# A helical minibinder for a DUF4258 domain-containing protein

The binder covers a stretch of β-strands, and the helices flanking it, on a DUF4258 domain-containing protein from Leptolyngbyaceae. This surface mixes exposed hydrophobic side chains with polar groups and several arginines. Every structure and binding outcome here is a computed prediction, with no experiment behind it.

Target sequence: MGFYLSKHAEQQLERRKIPSELLNSVLERPQQVIEQDDSTHIYQSQLRFENGRSYLLRVVVSAQTEPAIVMTVYKTNQISRYWRSE

Starting binder, 69 residues: DEEDEEDDLIELIIRYAQELFKRYHSPELLEEADAFLIEADEAGTKEEIKKLAKKYMKILEEIVKKLES

Predicted complex (target, then binder):
């Protein structure tokens, strides 16, 4: 499945200093995929960033189109808030 | 879990903003949702998260009102 980055998502990568290789790893090999509804999925992985700390990288994907669109990206240290245990 | 209530509220705000973006296509909607998430990460209490949610719901509604005018 192919993905296009929205302009907003591109800006978020720059603003939050999220390396594109980490984004690609989540899109290609997500540790979890959460279906919020029929057309919106969250791809997410716990990843080690350049500062040596682990964060959850959440990627919001609209599946209304093919290719799917990355609507935004979100890096958080609040892993337990978003991580699905089952 | 009490944290489930906070997580549910955060999720509600995020889903609402995403649905609005799919309908109106304004990047402001996602920008405010992302700002909310950053502030929620820094919040230390359930009451702070509730206040943030109310603030951002109003912001999102104001954006929609501008788009519909």
């Amino acid at each position: 499945m192919g993905f296009y980055l929205s302009k907003h998502a591109e800006q978020q990568l720059e603003r939050r200093k999220i390396p594109s290789e980490l984004l690609n790893s989540v899109l290609e090999r997500p540790q979890q995929v959460i279906e919020q509804d029929d057309s919106t999925h969250i791809y997410q992985s716990q990843l080690r960033f350049e500062n040596g700390r682990s964060y959850l990288l959440r990627v919001v994907v609209s599946a209304q189109t093919e290719p799917a669109i990355v609507m935004t990206v979100y890096k958080t240290n609040q892993i337990s808030r978003y991580w699905r245990s089952e | 879990d009490e944290e489930d209530e906070e997580d549910d509220l955060i999720e509600l705000i995020i889903r609402y903003a995403q649905e609005l973006f799919k309908r109106y296509h304004s990047p402001e909607l996602l920008e405010e949702a992302d700002a909310f998430l950053i502030e929620a990460d820094e919040a230390g209490t359930k009451e702070e998260i509730k206040k943030l949610a109310k603030k951002y719901m109003k912001i999102l509604e104001e954006i929609v009102k501008k788009l519909e005018s």

Binder helix 1 runs from target Arg81 past Gln36 to Met71, while helix 2 crosses target His8, Thr72 and Tyr74. All mutations are in the binder. Each mutant is built from, and compared with, the reference: the best design so far.

## The strands and target His8

Carrying p.Glu11Gly and p.Asp34Ser, the binder is predicted to interact far more weakly than the reference. Binder Glu11 hydrogen-bonds to target Gln36, and binder Asp34 to target His8 and Thr72. Glycine removes one partner and can destabilize a helix, while serine shortens the other. The mutant cannot be placed reliably, so its contacts are unknown.

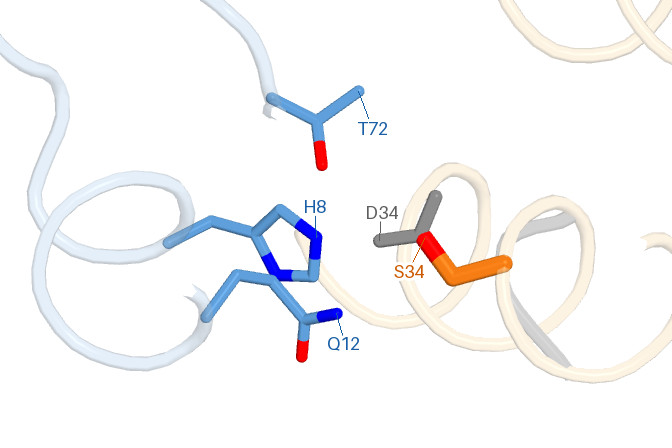
Overlay of p.Asp34Ser on the reference pose near target His8, Gln12 and Thr72, with the old side chain gray, the new orange and target residues blue. Here and below, any dashes link polar atoms that lie close in one sampled model; the text follows the consensus of the predictions, so the two can differ.

Consider p.Glu11Gln with p.Phe21Leu. Predicted affinity is greatly lowered, and no dependable pose emerges. Glutamine could still hydrogen-bond to target Gln36 but lacks the charge, while leucine offers target Met71 less surface than a ring. Either could matter.

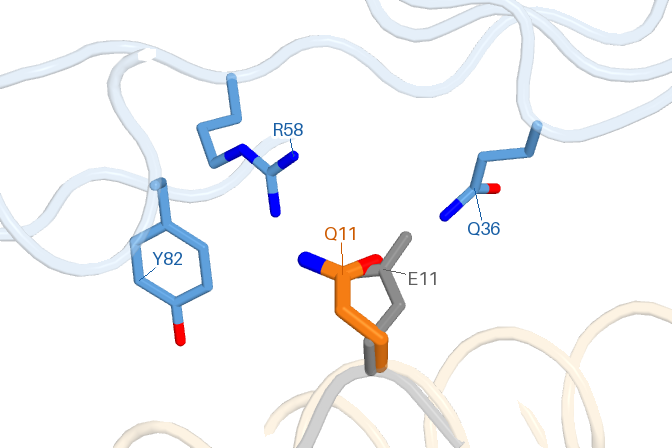
Overlay of p.Glu11Gln near target Gln36, Arg58 and Tyr82.

Under p.Asp7Glu and p.Lys22Glu, predicted affinity falls steeply and the placement becomes uncertain. Position 7 keeps the charge that pairs with target Arg81. Binder Lys22, however, forms a salt bridge with target Asp37 and hydrogen-bonds to Ser39 and Thr40, so reversing its charge plausibly introduces repulsion.

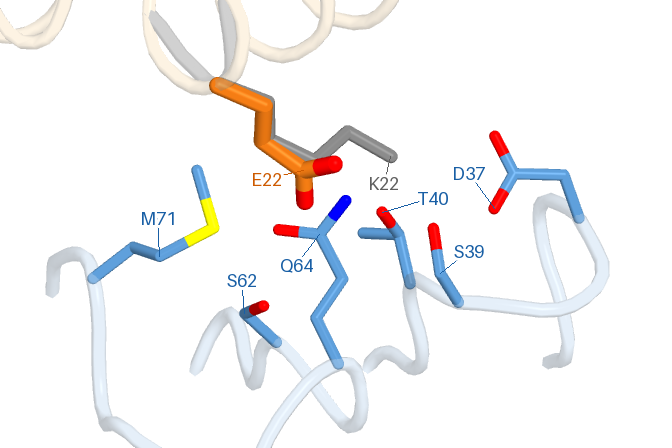
Overlay of p.Lys22Glu near target Asp37, Ser39 and Thr40.

Together, p.Asp34Glu and p.Leu37Lys leave the predicted hold much looser, with no settled pose. The longer glutamate may overshoot target His8 and Thr72. Lysine replaces a leucine resting on target Tyr74, bringing positive charge to an arginine-rich surface.

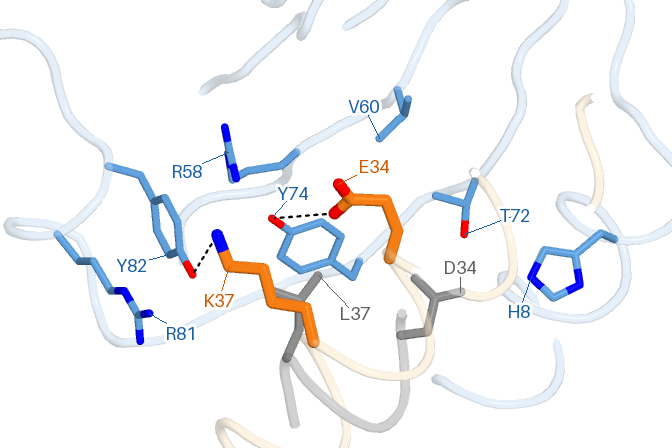
Close-up of p.Asp34Glu and p.Leu37Lys with target His8, Thr72 and Tyr74.

With p.Phe21Ala and p.Leu30Ser, the modelled interaction is far weaker and its geometry unresolved. Both original side chains touch target Met71, and binder Leu30 also meets target His8. Shrinking both probably strips this hydrophobic patch of its cover.

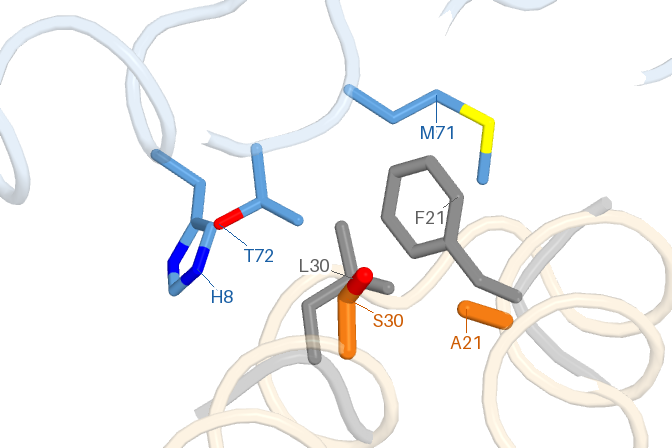
Overlay of p.Leu30Ser and p.Phe21Ala near target His8, Met71 and Thr72.

Take p.Glu11Ile with p.Glu19Asp. Predicted affinity is lowered, again without a trustworthy pose. Isoleucine's side chain cannot hydrogen-bond to target Gln36, and aspartate retains the negative charge near target Asp37. The pair may sacrifice an attraction without relieving a repulsion.

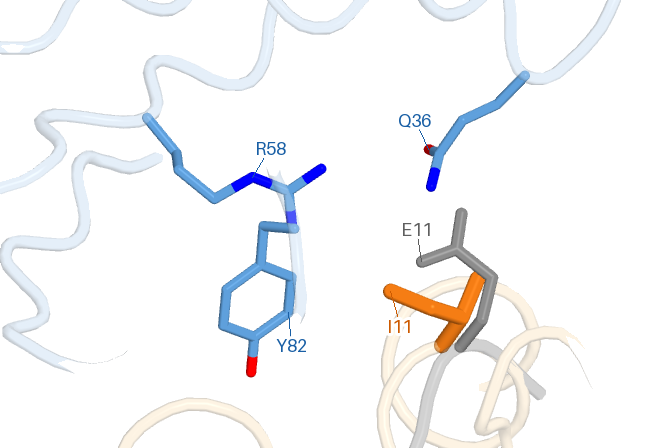
Overlay of p.Glu11Ile near target Gln36, Arg58 and Tyr82.

Under p.Asp7Leu, p.Gln18Glu and p.Asp34Asn, computed affinity drops sharply, leaving the pose in doubt. Positions 7 and 34 lose their charges, while one appears at 18, which lies against target Val60 and Met71. Burying a carboxylate there could be costly, although nothing isolates that effect.

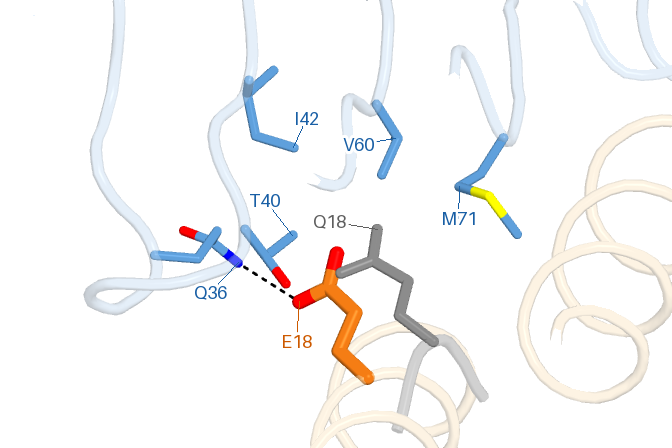
Close-up of p.Gln18Glu with target Ile42, Val60 and Met71.

## Around target Asp37, Arg16 and Arg81

The pair p.Leu30Val and p.Asp41Thr loosens the predicted hold, and no reliable placement results. Binder Asp41 hydrogen-bonds to target Tyr74 and Thr76 and pairs with Arg81, a salt bridge threonine cannot make. Valine has less reach toward target Met71, and both replacements are β-branched, which helices tend to disfavor.

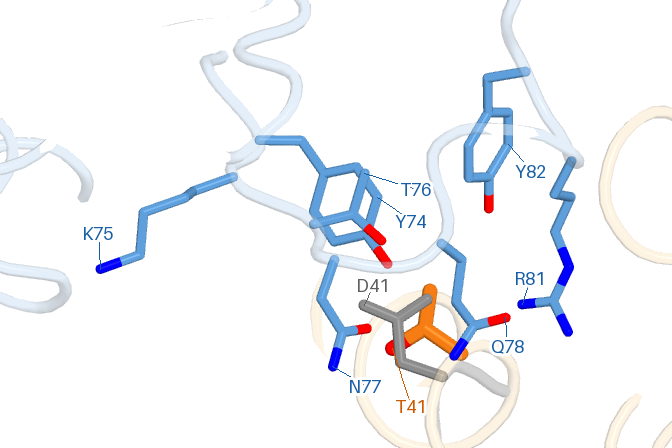
Overlay of p.Asp41Thr near target Tyr74, Thr76 and Arg81.

Carrying p.Glu19Lys and p.Pro27Asp, the binder has a stronger predicted interaction. Lys19 makes no lasting target contact, Asp27 only grazes target His8 as proline did, and binder Arg15 loses its hydrogen bond to the backbone of target Gln36. New contacts therefore do not explain the gain, but removing Glu19's repulsion with target Asp37 might. Both mutations enter the reference.

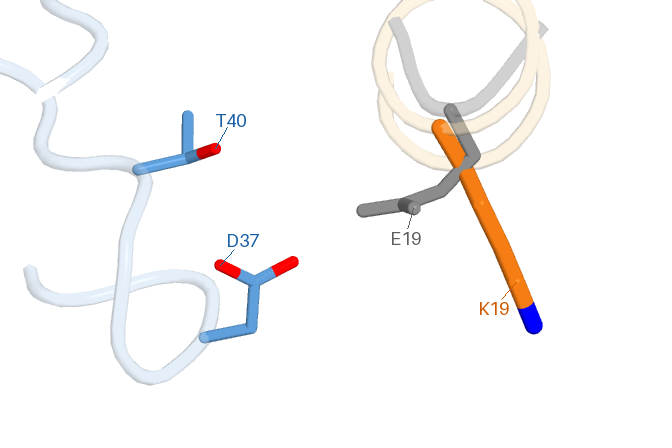
Close-up of p.Glu19Lys with target Asp37 and Thr40.

Consider p.Asp7Ala with p.Ile38His. Predicted affinity is raised, and both are carried forward. Ala7 still touches target Arg81, though the salt bridge is gone. His38 keeps isoleucine's contact with target Arg16, adds a hydrogen bond to it and reaches Tyr74. A ring that both packs and hydrogen-bonds may suit this spot, but the credit cannot be divided.

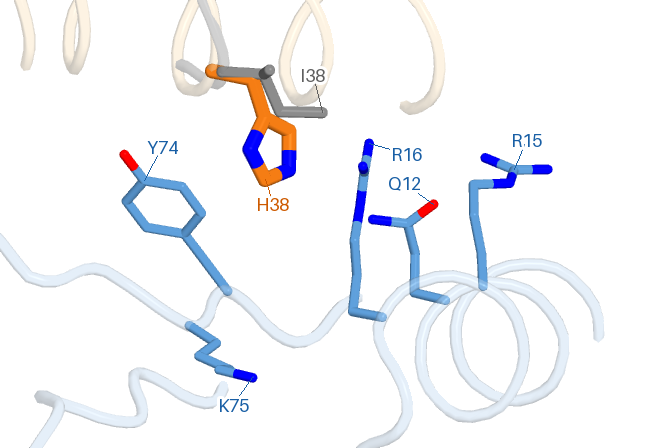
Close-up of p.Ile38His with target Arg16 and Tyr74.

Under p.Ile10Gln, p.Ala40Gln and p.Asp41His, predicted affinity plunges and the binder has no clear position. Glutamine puts a polar group where binder Ile10 lies against target Arg81 and Tyr82. Binder Ala40 bonds to target Arg81 through its backbone, so extra bulk may only crowd it, and histidine removes Asp41's negative charge.

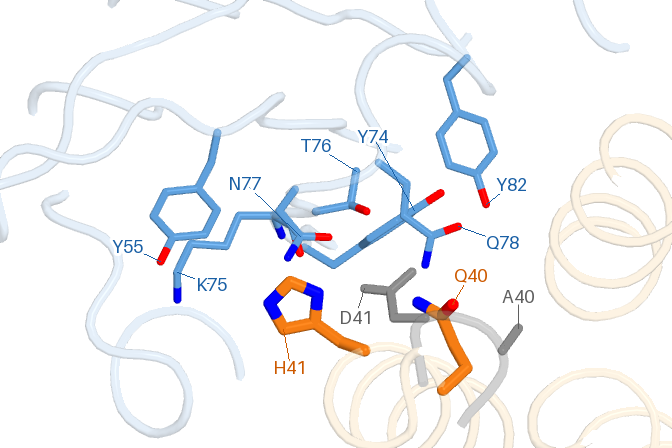
Close-up of p.Asp41His and p.Ala40Gln with target Tyr74, Thr76 and Gln78.

## Along binder helix 2

Combining p.Ala7Glu and p.Leu30Asn leaves the predicted hold much looser and the pose undetermined. Glutamate restores an acid near target Arg81, but asparagine is a polar substitute for the leucine against target His8 and Met71. Lost hydrophobic packing is a plausible cost.

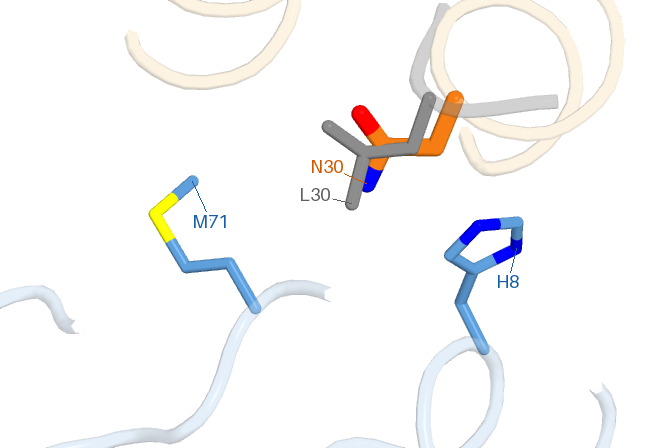
Close-up of p.Leu30Asn with target His8 and Met71.

Bearing p.Glu31Asn, p.Leu37Phe and p.Ala40Tyr, the binder is expected to interact far more weakly, with no convincing pose. Binder Glu31 hydrogen-bonds to target His8 and forms a salt bridge with target Arg15, which asparagine cannot. The two new rings may also crowd target Tyr74 and Arg81.

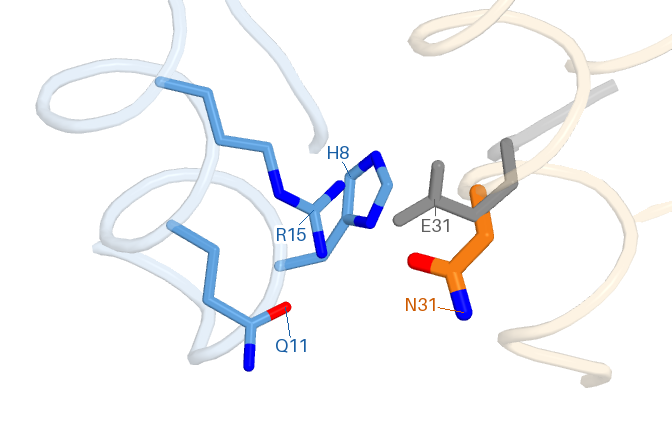
Close-up of p.Glu31Asn with target His8, Gln11 and Arg15.

Take p.Glu31Arg with p.Leu37Glu. Predicted affinity is lowered. Arg31 still touches target His8 but loses that hydrogen bond and the salt bridge to target Arg15. Glu37 stays against target Tyr74 but loses its backbone hydrogen bond. Binder Ile14 and Asp34 gain contacts with that tyrosine while His38 and Asp41 lose theirs, a rearrangement that apparently fails to compensate.

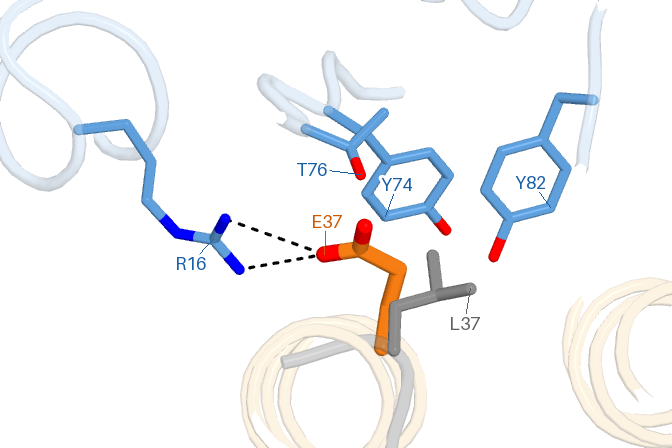
Close-up of p.Leu37Glu with target Arg16, Tyr74 and Tyr82.

Under p.Leu30Lys and p.Glu31Ala, modelled affinity declines steeply, without a secure placement. Lysine puts a charge by target Met71, and alanine cannot supply the polar contacts to target His8 and Arg15. Adjacent hydrophobic and electrostatic attachments are probably lost together.

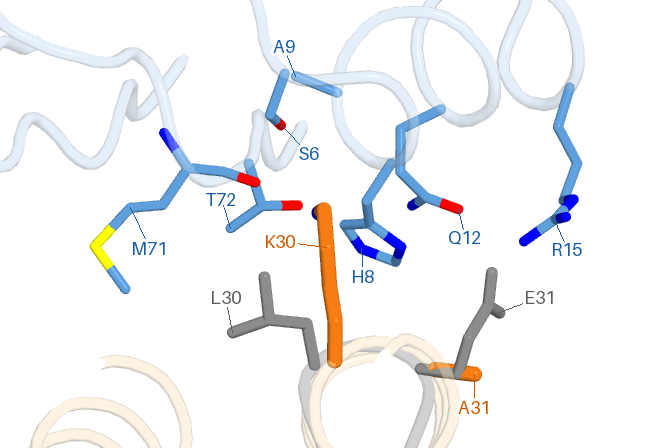
Overlay of p.Glu31Ala and p.Leu30Lys near target His8, Arg15 and Met71.

Pairing p.Glu31Asn with p.Asp34Leu makes the predicted hold much looser and the pose unreliable. Binder Asp34 now hydrogen-bonds to target His8, Gln12 and Thr72. Leucine's side chain can satisfy none of these, and the neutral Asn31 cannot form a salt bridge with target Arg15.

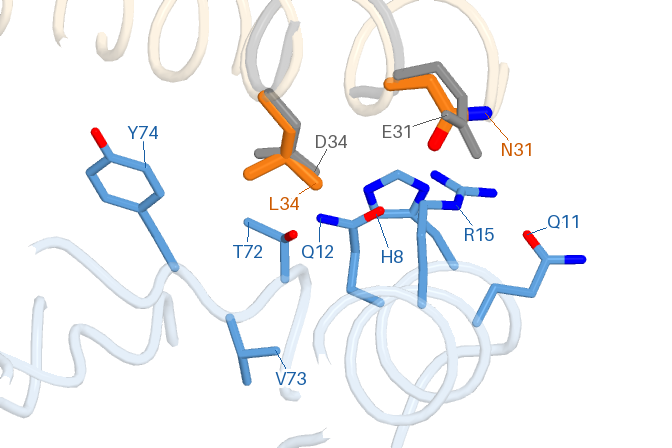
Overlay of p.Asp34Leu and p.Glu31Asn near target His8, Arg15 and Thr72.

## Around target Met71 and Thr72

Carrying p.Glu11Asp and p.Phe21Leu, the binder forms a far weaker predicted interaction. Asp11 keeps glutamate's salt bridge to target Arg58, though its hydrogen bond with Gln36 now involves backbone. Leu21 hardly reaches target Met71. Some packing appears elsewhere, but binder Lys22 and His38 lose hydrogen bonds to target Thr40 and Arg16, respectively. The smaller side chains may let the helices shift.

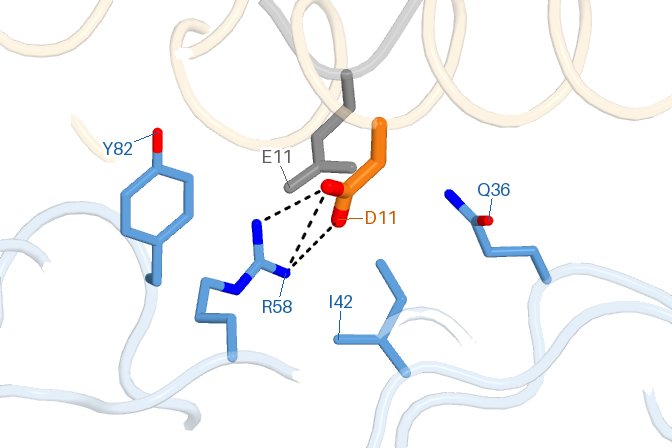
Close-up of p.Glu11Asp with target Gln36 and Arg58.

Consider p.Phe21Tyr, p.Ala33Leu and p.Asp34Ser. Predicted affinity is greatly raised, and all three join the reference. Tyr21 keeps a ring on target Met71, and Leu33 packs against target Thr72, where alanine made no steady contact. Ser34 retains hydrogen bonds to target His8 and Thr72 but lets go of Gln12. Binder Glu6 and Ile14 gain packing on target Arg81 and Ile42, while binder Glu11, Lys22 and Leu37 lose hydrogen bonds.

Better packing may drive the gain, though no mutation is isolated. The same serine fared badly alongside p.Glu11Gly, so its effect depends on context or was masked there.

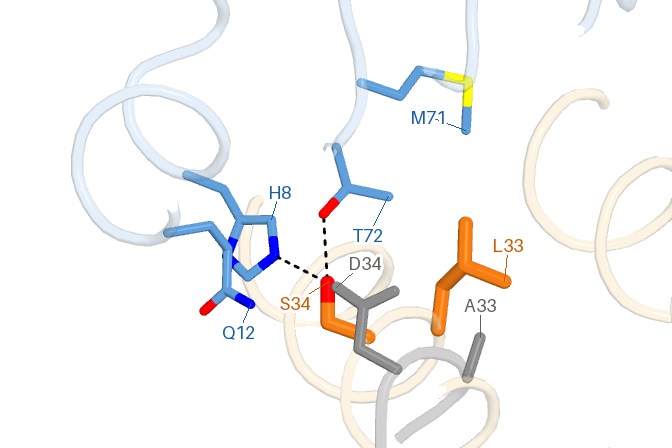
Close-up of p.Asp34Ser and p.Ala33Leu with target His8, Met71 and Thr72.

Under p.Ile10Met, p.Leu33Met and p.Asp41Met, predicted affinity falls sharply, and no firm pose remains. Flexible methionines replace the branched side chains against target Tyr82 and Thr72, perhaps fitting less snugly. Met41 also cannot reproduce aspartate's hydrogen bond to target Thr76.

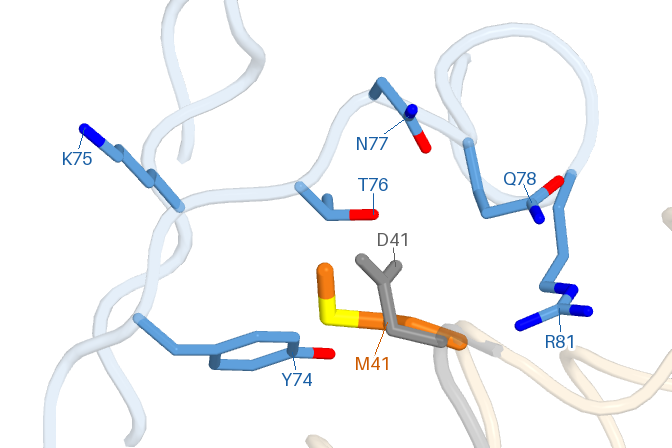
Overlay of p.Asp41Met near target Thr76, Gln78 and Arg81.

## The interface as a whole

The best design carries p.Asp7Ala, p.Glu19Lys, p.Phe21Tyr, p.Pro27Asp, p.Ala33Leu, p.Asp34Ser and p.Ile38His. Its interface is confidently modelled, and its predicted binding far exceeds that of the starting binder.

Final sequence: DEEDEEADLIELIIRYAQKLYKRYHSDELLEELSAFLHEADEAGTKEEIKKLAKKYMKILEEIVKKLES

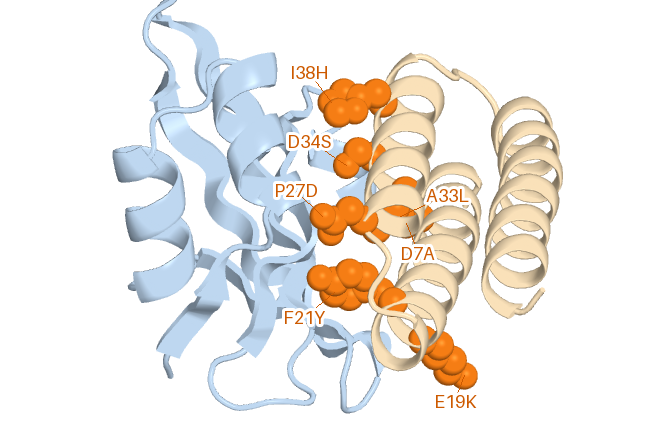
The final complex, with the target pale blue, the binder pale orange and side chains that differ from the start as orange spheres.

Because mutations always come in groups, preferences at individual positions are inferences. The predictions favor a well-covered core: an aromatic ring at binder position 21 and leucine at 30 over target Met71, leucines at 33 and 37 on target Thr72 and Tyr74, and isoleucine at 10 against target Arg81 and Tyr82.

Around this core, they favor well-matched polar groups. These are binder Glu11 by target Gln36, neutral Gln18 by target Ser39, Thr40 and Ser62, Glu31 by target Arg15, a short hydrogen-bonding residue at 34 by target His8 and Thr72, His38 by target Arg16, and Asp41 by target Thr76. Alanine suffices at binder positions 7 and 40.

The predictions argue against acids at binder positions 19 and 22 near target Asp37, smaller or polar replacements at 21 and 30 that give up the ring or the leucine, bulk at 40, and removing the carboxylates at 11, 31 and 41.